The target was the IIA component of a bacterial lactose/cellobiose-specific phosphotransferase system (PTS), which takes part in sugar uptake. Its binding site was a mostly helical surface, where methionine, leucine and isoleucine side chains lay among polar and acidic ones. The binder was an 84-residue miniprotein that faced this surface with its first two helices.

Target sequence: MTEEKVQAAMMIILHAGDARAICMEALNAVAKNDFELADEKMKLASKEITKAHKIQTDAIQDEAAGEEKSEYSLLFAHAQDTLMTIMSEINLAKQIISISKTVDSRISALEAK

Starting binder sequence: SFIELAFRSLARALVRAMAQGDATEARRQYRVMVDLANFANPRRYRRIFRGSPEHGKVREYARSPNPRVAEVARDVLRFFEQDQ

The predicted pose of the binder on its target:
Amino acid sequence: MTEEKVQAAMMIILHAGDARAICMEALNAVAKNDFELADEKMKLASKEITKAHKIQTDAIQDEAAGEEKSEYSLLFAHAQDTLMTIMSEINLAKQIISISKTVDSRISALEAK
Amino acid sequence: SFIELAFRSLARALVRAMAQGDATEARRQYRVMVDLANFANPRRYRRIFRGSPEHGKVREYARSPNPRVAEVARDVLRFFEQDQ
């Protein structure tokens, strides 16, 4: 049903957006040198990405089970692009956190001298 | 279009969330509305929102005694009442 496809696309965008918001909270925690909180937030952001990805995967599998290609939809394309973009941002944020930890460790070592 | 169907559904959900005092859910709906509007055509979707019954209801919620709901409502109006 068309309404069901629209709902799936909206839920993909919604969960991906939640992940981005939580990711920003993680980066804010990094700015305050709270790496434990940053790590916790990144785990939560990853869970939201998993939810969005599951919805996308299920939608693709349902179309294949129907044995007929679903018509391409601009809404689904946007939802998929949004998910991929935010996944890339989250992966980059993980690297930023890792780099920040290394820099903080080196600074702490210098300050102890 | 599917995008317009999604947008109008989200606008109704936004108002329902505001009516329930659920500012967190209202902000989630608003965020998706902005995303769809910017993706498709923000000028067109501002006109769609302003022409909808939800516009008037959001203006009422901008004066809500619930400050979190009022803040979301004001943010909605700030985006959708632009001339551009």
């Amino acid at each position: 049903m068309t309404e069901e496809k629209v709902q799936a696309a909206m839920m993909i965008i919604l969960h991906a957006g939640d992940a981005r918001a939580i990711c920003m909270e993680a980066l804010n925690a990094v700015a305050k040198n709270d790496f434990e909180l940053a790590d916790e937030k990144m785990k939560l952001a990853s869970k939201e990405i998993t939810k969005a990805h599951k919805i996308q995967t299920d939608a693709i599998q349902d179309e294949a089970a129907g044995e007929e290609k679903s018509e391409y939809s601009l809404l689904f394309a946007h939802a998929q692009d949004t998910l991929m973009t935010i996944m890339s941002e989250i992966n980059l944020a993980k690297q930023i956190i890792s780099i920040s930890k290394t820099v903080d460790s080196r600074i702490s070592a210098l300050e102890a001298k | 279009s599917f995008i317009e169907l999604a947008f109008r559904s989200l606008a109704r959900a936004l108002v329902r969330a505001m009516a329930q005092g659920d500012a967190t859910e209202a902000r989630r709906q608003y965020r998706v509305m902005v995303d769809l509007a910017n993706f498709a055509n923000p000028r067109r979707y501002r006109r769609i929102f302003r022409g909808s019954p939800e516009h008037g209801k959001v203006r009422e919620y901008a004066r809500s005694p619930n400050p979190r709901v009022a803040e979301v409502a004001r943010d909605v109006l700030r985006f959708f009442e632009q001339d551009q």

All structures and effects on binding described here were computed, and none was tested by experiment. Each variant was compared with its parent sequence, the best design up to that point.

## Variant 1: F2E

Binder Phe2, near the start of helix 1, rested against target Thr2, Val6, Ser73 and Leu75. F2E was predicted to be an improvement and was carried forward.

Glu2 touched target Met1, Ser73 and Leu75, with hydrogen bonds to Ser73 and the Leu75 backbone, while binder Ile3 gained contact with target Leu74. A carboxylate can accept hydrogen bonds that a phenyl ring cannot, which probably suited this junction of loop and helix.

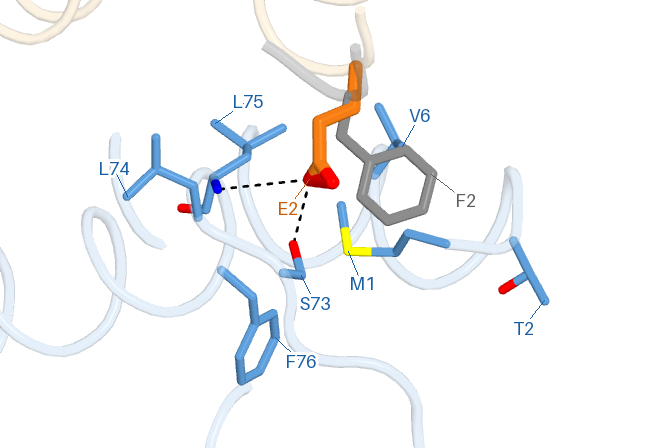
F2E near target Met1, Ser73 and Leu75, with the old side chain gray, the new one orange and target residues blue. The close-ups each come from a single predicted structure, whose polar contacts are dashed; the discussion ignores those that don't recur across predictions.

## Variant 2: R31P

Arg31, in binder helix 2, formed a salt bridge with target Asp18. With R31P in place, the modeled binder appeared to underperform the parent sequence.

Pro31 made no lasting contact with the target. The missing charge pair was a likely cause, and proline, lacking a backbone amide hydrogen, may also have disturbed the helix.

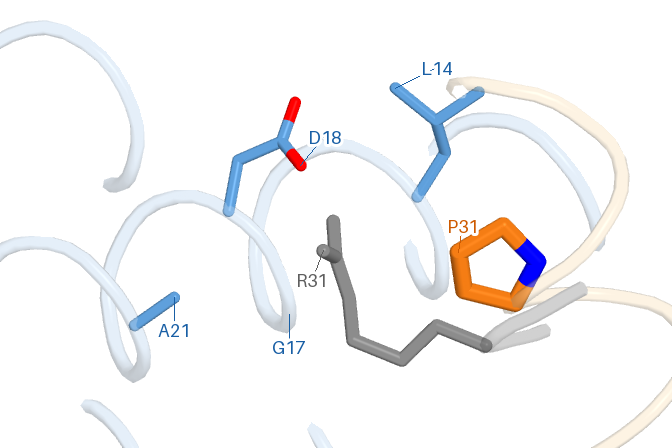
R31P beside target Leu14, Gly17, Asp18 and Ala21.

## Variant 3: L36F

Binder Leu36, in helix 2, only grazed target Ile13, Leu75 and His78. L36F amounted to a large downgrade in predicted binding.

The variant could not be placed reliably on the target, so no new contacts could be read. Possibly the rigid ring needed more room than was available, since light contact need not mean empty space.

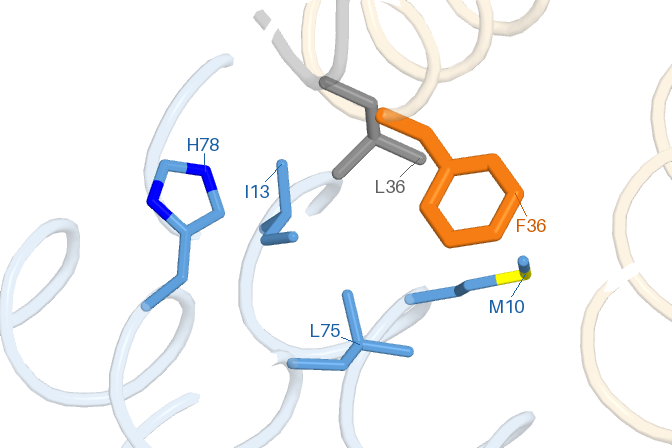
L36F with target Met10, Ile13, Leu75 and His78.

## Variant 4: S9R and V32A

Ser9 in binder helix 1 brushed target Met10, and Val32 in helix 2 lay against target Ile13 and Leu14. In the models, S9R and V32A together seemed highly favorable to binding, and both joined the parent sequence.

Arg9 formed a salt bridge with target Glu3 and leaned on Met10. Ala32 retained only target Leu14, which binder Leu10 now also reached. Arginine's length and charge offered one explanation, and a closer fit around the small alanine another, but neither mutation was tried alone.

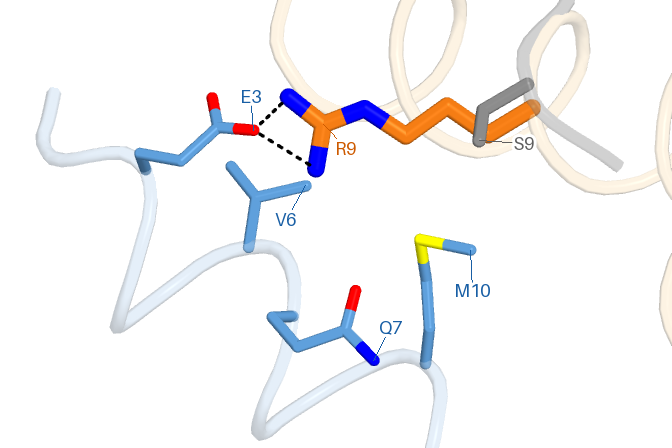
S9R facing target Glu3, Val6, Gln7 and Met10.

## Variant 5: A6L and R28M

Binder Ala6, in helix 1, sat against target Met10 and Leu75. Arg28, in binder helix 2, touched target Leu14 and formed a salt bridge with Asp18. A6L with R28M was predicted to be a major setback.

No dependable arrangement of the complex emerged. Leucine may have crowded a tight spot, and methionine could not replace arginine's charge, though their effects could not be separated.

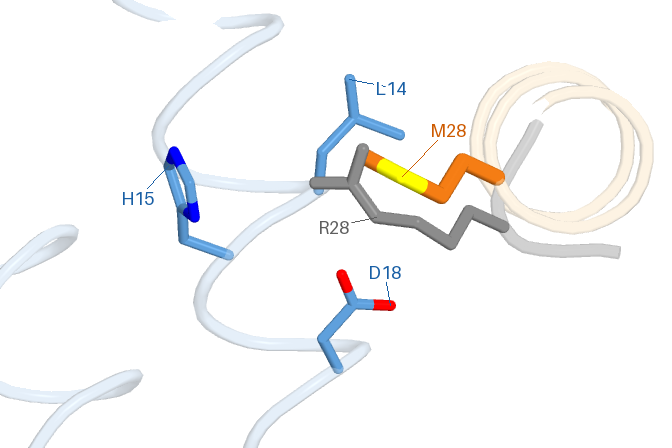
R28M near target Leu14, His15 and Asp18.

## Variant 6: L10Y

Leu10, in binder helix 1, contacted target Met10 and Leu14. With L10Y in place, the binder was predicted to outbind the parent sequence, and the mutation was kept.

Tyr10 preserved both contacts and added a hydrogen bond to the backbone of target Met10. Its ring apparently did leucine's nonpolar work while its hydroxyl supplied a polar anchor.

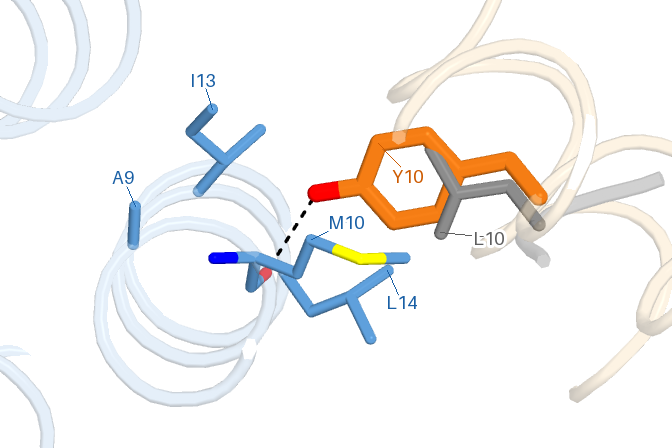
L10Y alongside target Ala9, Met10, Ile13 and Leu14.

## Variant 7: E2M

Binder Glu2 touched target Met1, Ser73 and Leu75 and was hydrogen-bonded to Ser73. E2M counted as a downgrade to computed binding.

Met2 lay against target Val6 and Leu75 with no hydrogen bond, and binder Ile3 and Phe39 both lost target Leu74. As with the original phenylalanine, nonpolar contact seemed a poor substitute for glutamate's polar attachment.

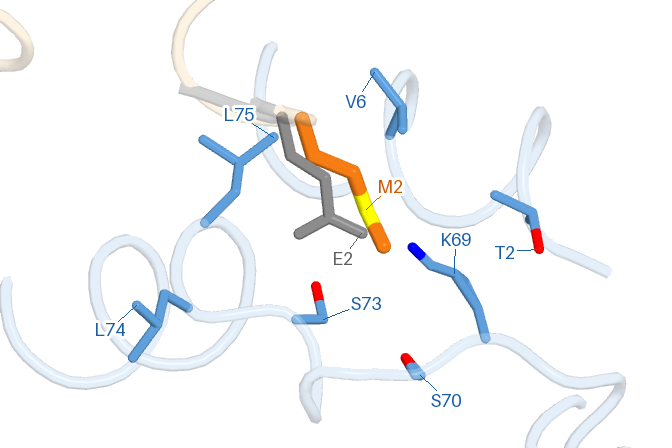
E2M among target Val6, Ser73, Leu74 and Leu75.

## Variant 8: E2V and R28H

In the parent sequence, Glu2 held the hydrogen bond to target Ser73, and Arg28 paired with target Asp18 while touching Leu14. E2V and R28H together seemed strongly unfavorable to modeled binding.

Val2 contacted target Tyr72 and Leu75, and binder Ser1 gained a hydrogen bond to target Glu71. His28 lost target Leu14 and made a hydrogen bond to Asp18 in place of the salt bridge. Valine's side chain cannot form hydrogen bonds, and histidine is shorter than arginine and mostly neutral, so either could have contributed.

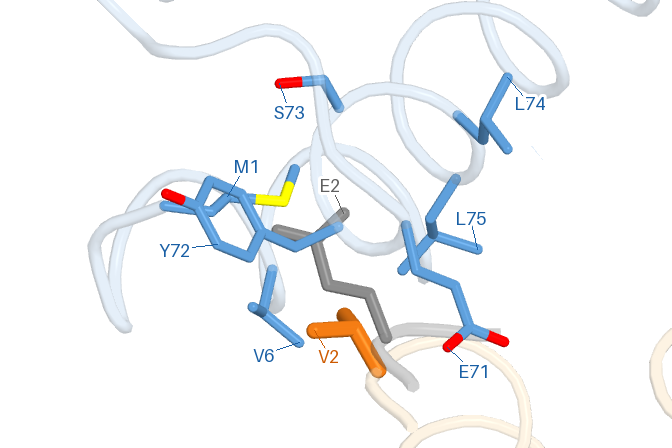
E2V with target Glu71, Tyr72, Ser73 and Leu75.

## Variant 9: D35N

Asp35, in binder helix 2, touched target His78 and shared a hydrogen bond with it. For predicted binding, D35N was likely a wash, and the parent sequence kept aspartate.

Asn35 maintained the hydrogen bond and contacted target Ile13. Because the two side chains have similar shapes, this suggested that a well-placed hydrogen bond mattered more than negative charge.

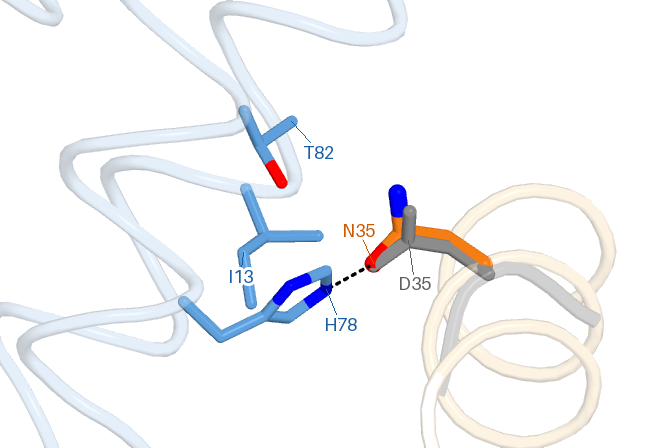
D35N beside target Ile13, His78 and Thr82.

## Variant 10: R9N and F39M

Binder Arg9 paired with target Glu3 and touched Met10, while Phe39, in binder helix 2, rested on target Leu74 and His78. With R9N and F39M in place, the modeled binder appeared to fall short of the parent sequence.

Asn9 kept target Met10 but lost the salt bridge, and Met39 kept target His78 but lost Leu74. The cost could have come from the missing charge, the missing ring or both.

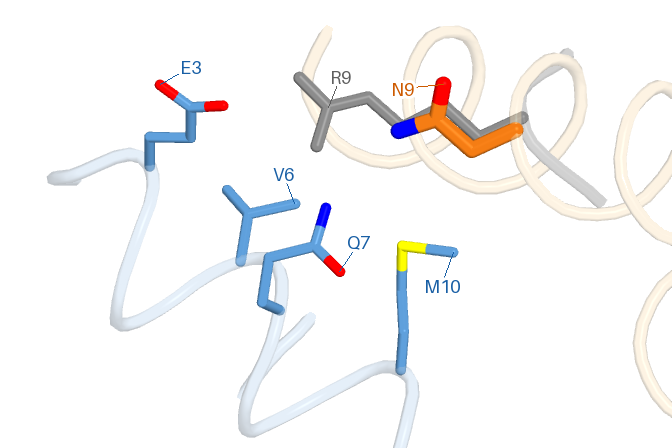
R9N near target Glu3, Val6, Gln7 and Met10.

## Variant 11: A32K and D35L

On binder helix 2, Ala32 lay just within reach of target Ile13 and Leu14, and Asp35 was hydrogen-bonded to target His78. A32K with D35L represented a severe downgrade to expected binding.

The models gave no trustworthy placement for this binder. Lysine would have put bulk and charge beside nonpolar residues, and leucine's side chain could not supply the hydrogen bond. Both remained plausible causes.

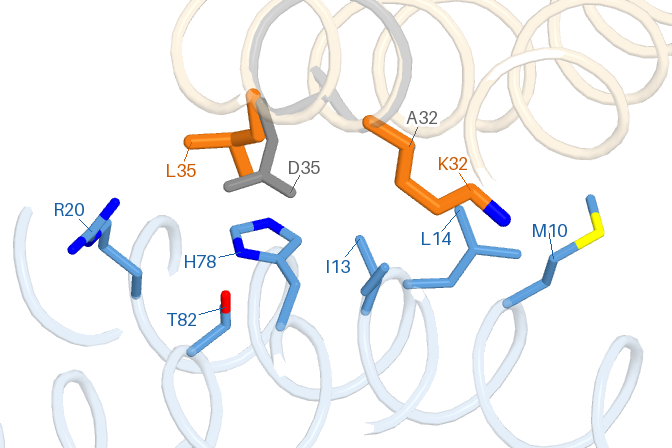
D35L and A32K laid onto the earlier design's pose, with target Ile13, Leu14, Arg20 and His78.

## Variant 12: L5S

Leu5, in binder helix 1, made only glancing contact with target Val6. Placed in the parent sequence, L5S seemed inconsequential for predicted binding and was not retained.

Ser5 had no persistent target partner, although binder Arg9 gained a hydrogen bond to target Gln7. The leucine had probably contributed little.

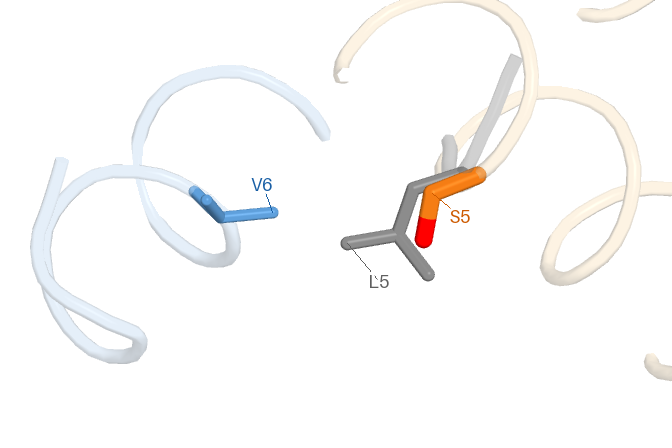
L5S next to target Val6.

## Variant 13: D35T

Binder Asp35 still lay against target His78, linked by a hydrogen bond. D35T was computed to be a large setback.

Thr35 touched the histidine but no longer bonded to it. Threonine branches close to the backbone and has less reach than aspartate or asparagine, so its hydroxyl was probably poorly placed. Its modest fit to helices may have added to the cost.

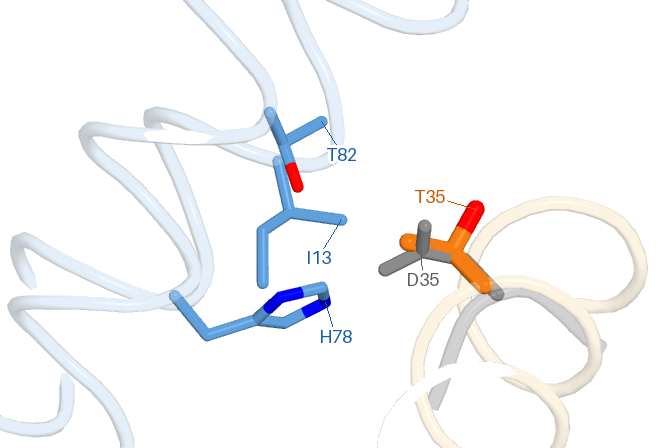
D35T with target Ile13, His78 and Thr82.

## Variant 14: L5Y

Binder Leu5 sat at the rim of the interface, skimming target Val6. With L5Y in place, the binder appeared to match the parent sequence in predicted binding, and leucine stayed.

Tyr5 contacted target Glu3 and Val6 and formed a hydrogen bond with Glu3, while binder Arg9 gained one with target Gln7. The added contacts did not explain the unchanged result, though exposed hydrogen bonds may do little more than replace bonds to water.

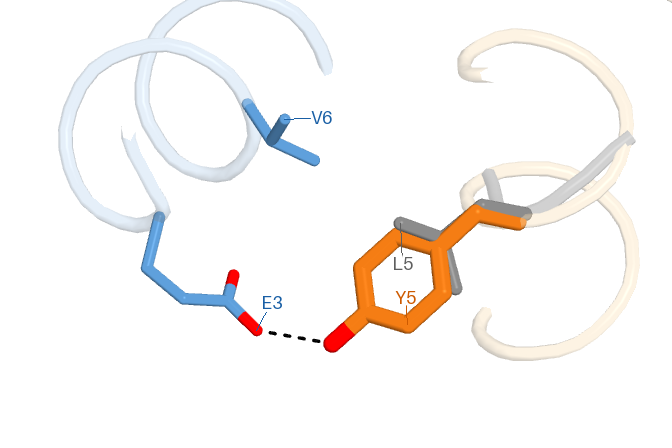
L5Y near target Glu3 and Val6.

## Variant 15: Y10M

Binder Tyr10 lay across target Met10 and Leu14, with a hydrogen bond to the Met10 backbone. Y10M was best read as a downgrade to modeled binding.

The binder's new methionine touched only target Met10. Losing both Leu14 and the hydrogen bond supported the inference that tyrosine's ring and hydroxyl suited this position better than an aliphatic chain.

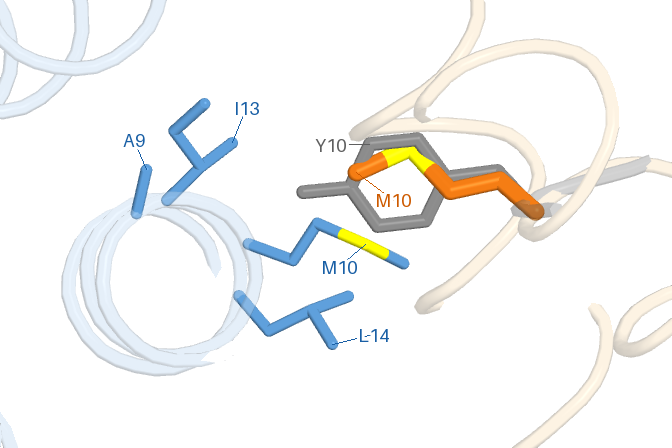
Y10M beside target Ala9, Met10, Ile13 and Leu14.

## Variant 16: I3L and R28H

Ile3, in binder helix 1, contacted target Leu74 and Leu75, while binder Arg28 touched target Leu14 and paired with Asp18. I3L and R28H together seemed very unfavorable to predicted binding.

The binder shifted on the target. Leu3 now met target His53, and His28 touched target Asp81 and Met84, with a hydrogen bond to Asp81. Losing the Asp18 salt bridge may have loosened the original placement, although the changed branching at binder position 3 could also have mattered.

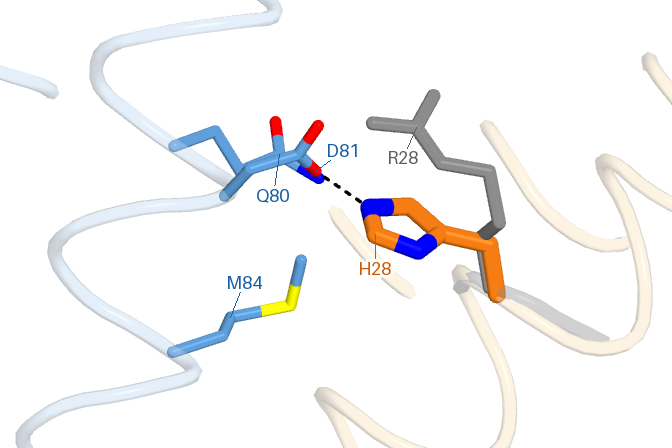
R28H with the old binder laid onto the new pose, near target Gln80, Asp81 and Met84.

## What the predictions favored

The best design carried F2E, S9R, L10Y and V32A, and was predicted to bind far better than the starting binder, with a confidently modeled interface.

Final binder sequence: SEIELAFRRYARALVRAMAQGDATEARRQYRAMVDLANFANPRRYRRIFRGSPEHGKVREYARSPNPRVAEVARDVLRFFEQDQ

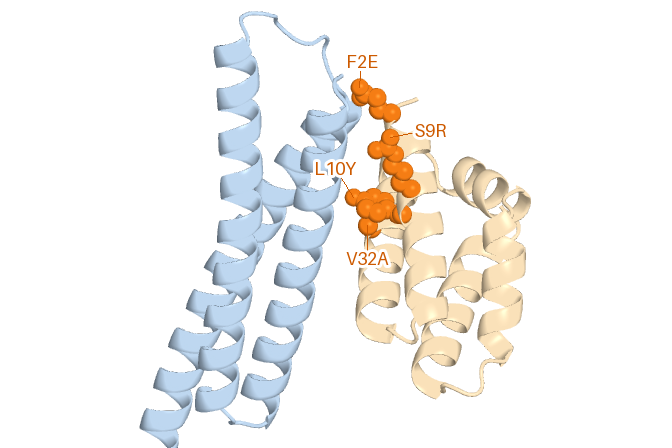
The whole final complex, with the target pale blue, the binder pale orange and side chains that differ from the start as orange spheres.

On binder helix 1, the predictions favored a hydrogen-bond acceptor such as glutamate at position 2, facing target Ser73, and tyrosine at position 10, covering target Met10 and Leu14 while bonding to the backbone. Between them, binder Ile3 and Ala6 met the target's nonpolar Leu74, Leu75 and Met10. Arginine at position 9, reaching target Glu3, was favored in combination with alanine at position 32. Position 5 tolerated both small and large side chains.

On binder helix 2, the favored arrangement had arginines at positions 28 and 31 paired with target Asp18, aspartate or asparagine at 35 bonded to target His78, and phenylalanine at 39 against target Leu74 and His78.

The predictions argued against nonpolar residues at binder position 2, methionine at 10, proline at 31, threonine at 35 and phenylalanine at 36. Enlarging Ala6 or Ala32 and replacing Arg28 also looked risky, although that evidence came only from paired mutations. Overall, the models favored close nonpolar packing without excess bulk, held in place by polar side chains long enough to reach their partners.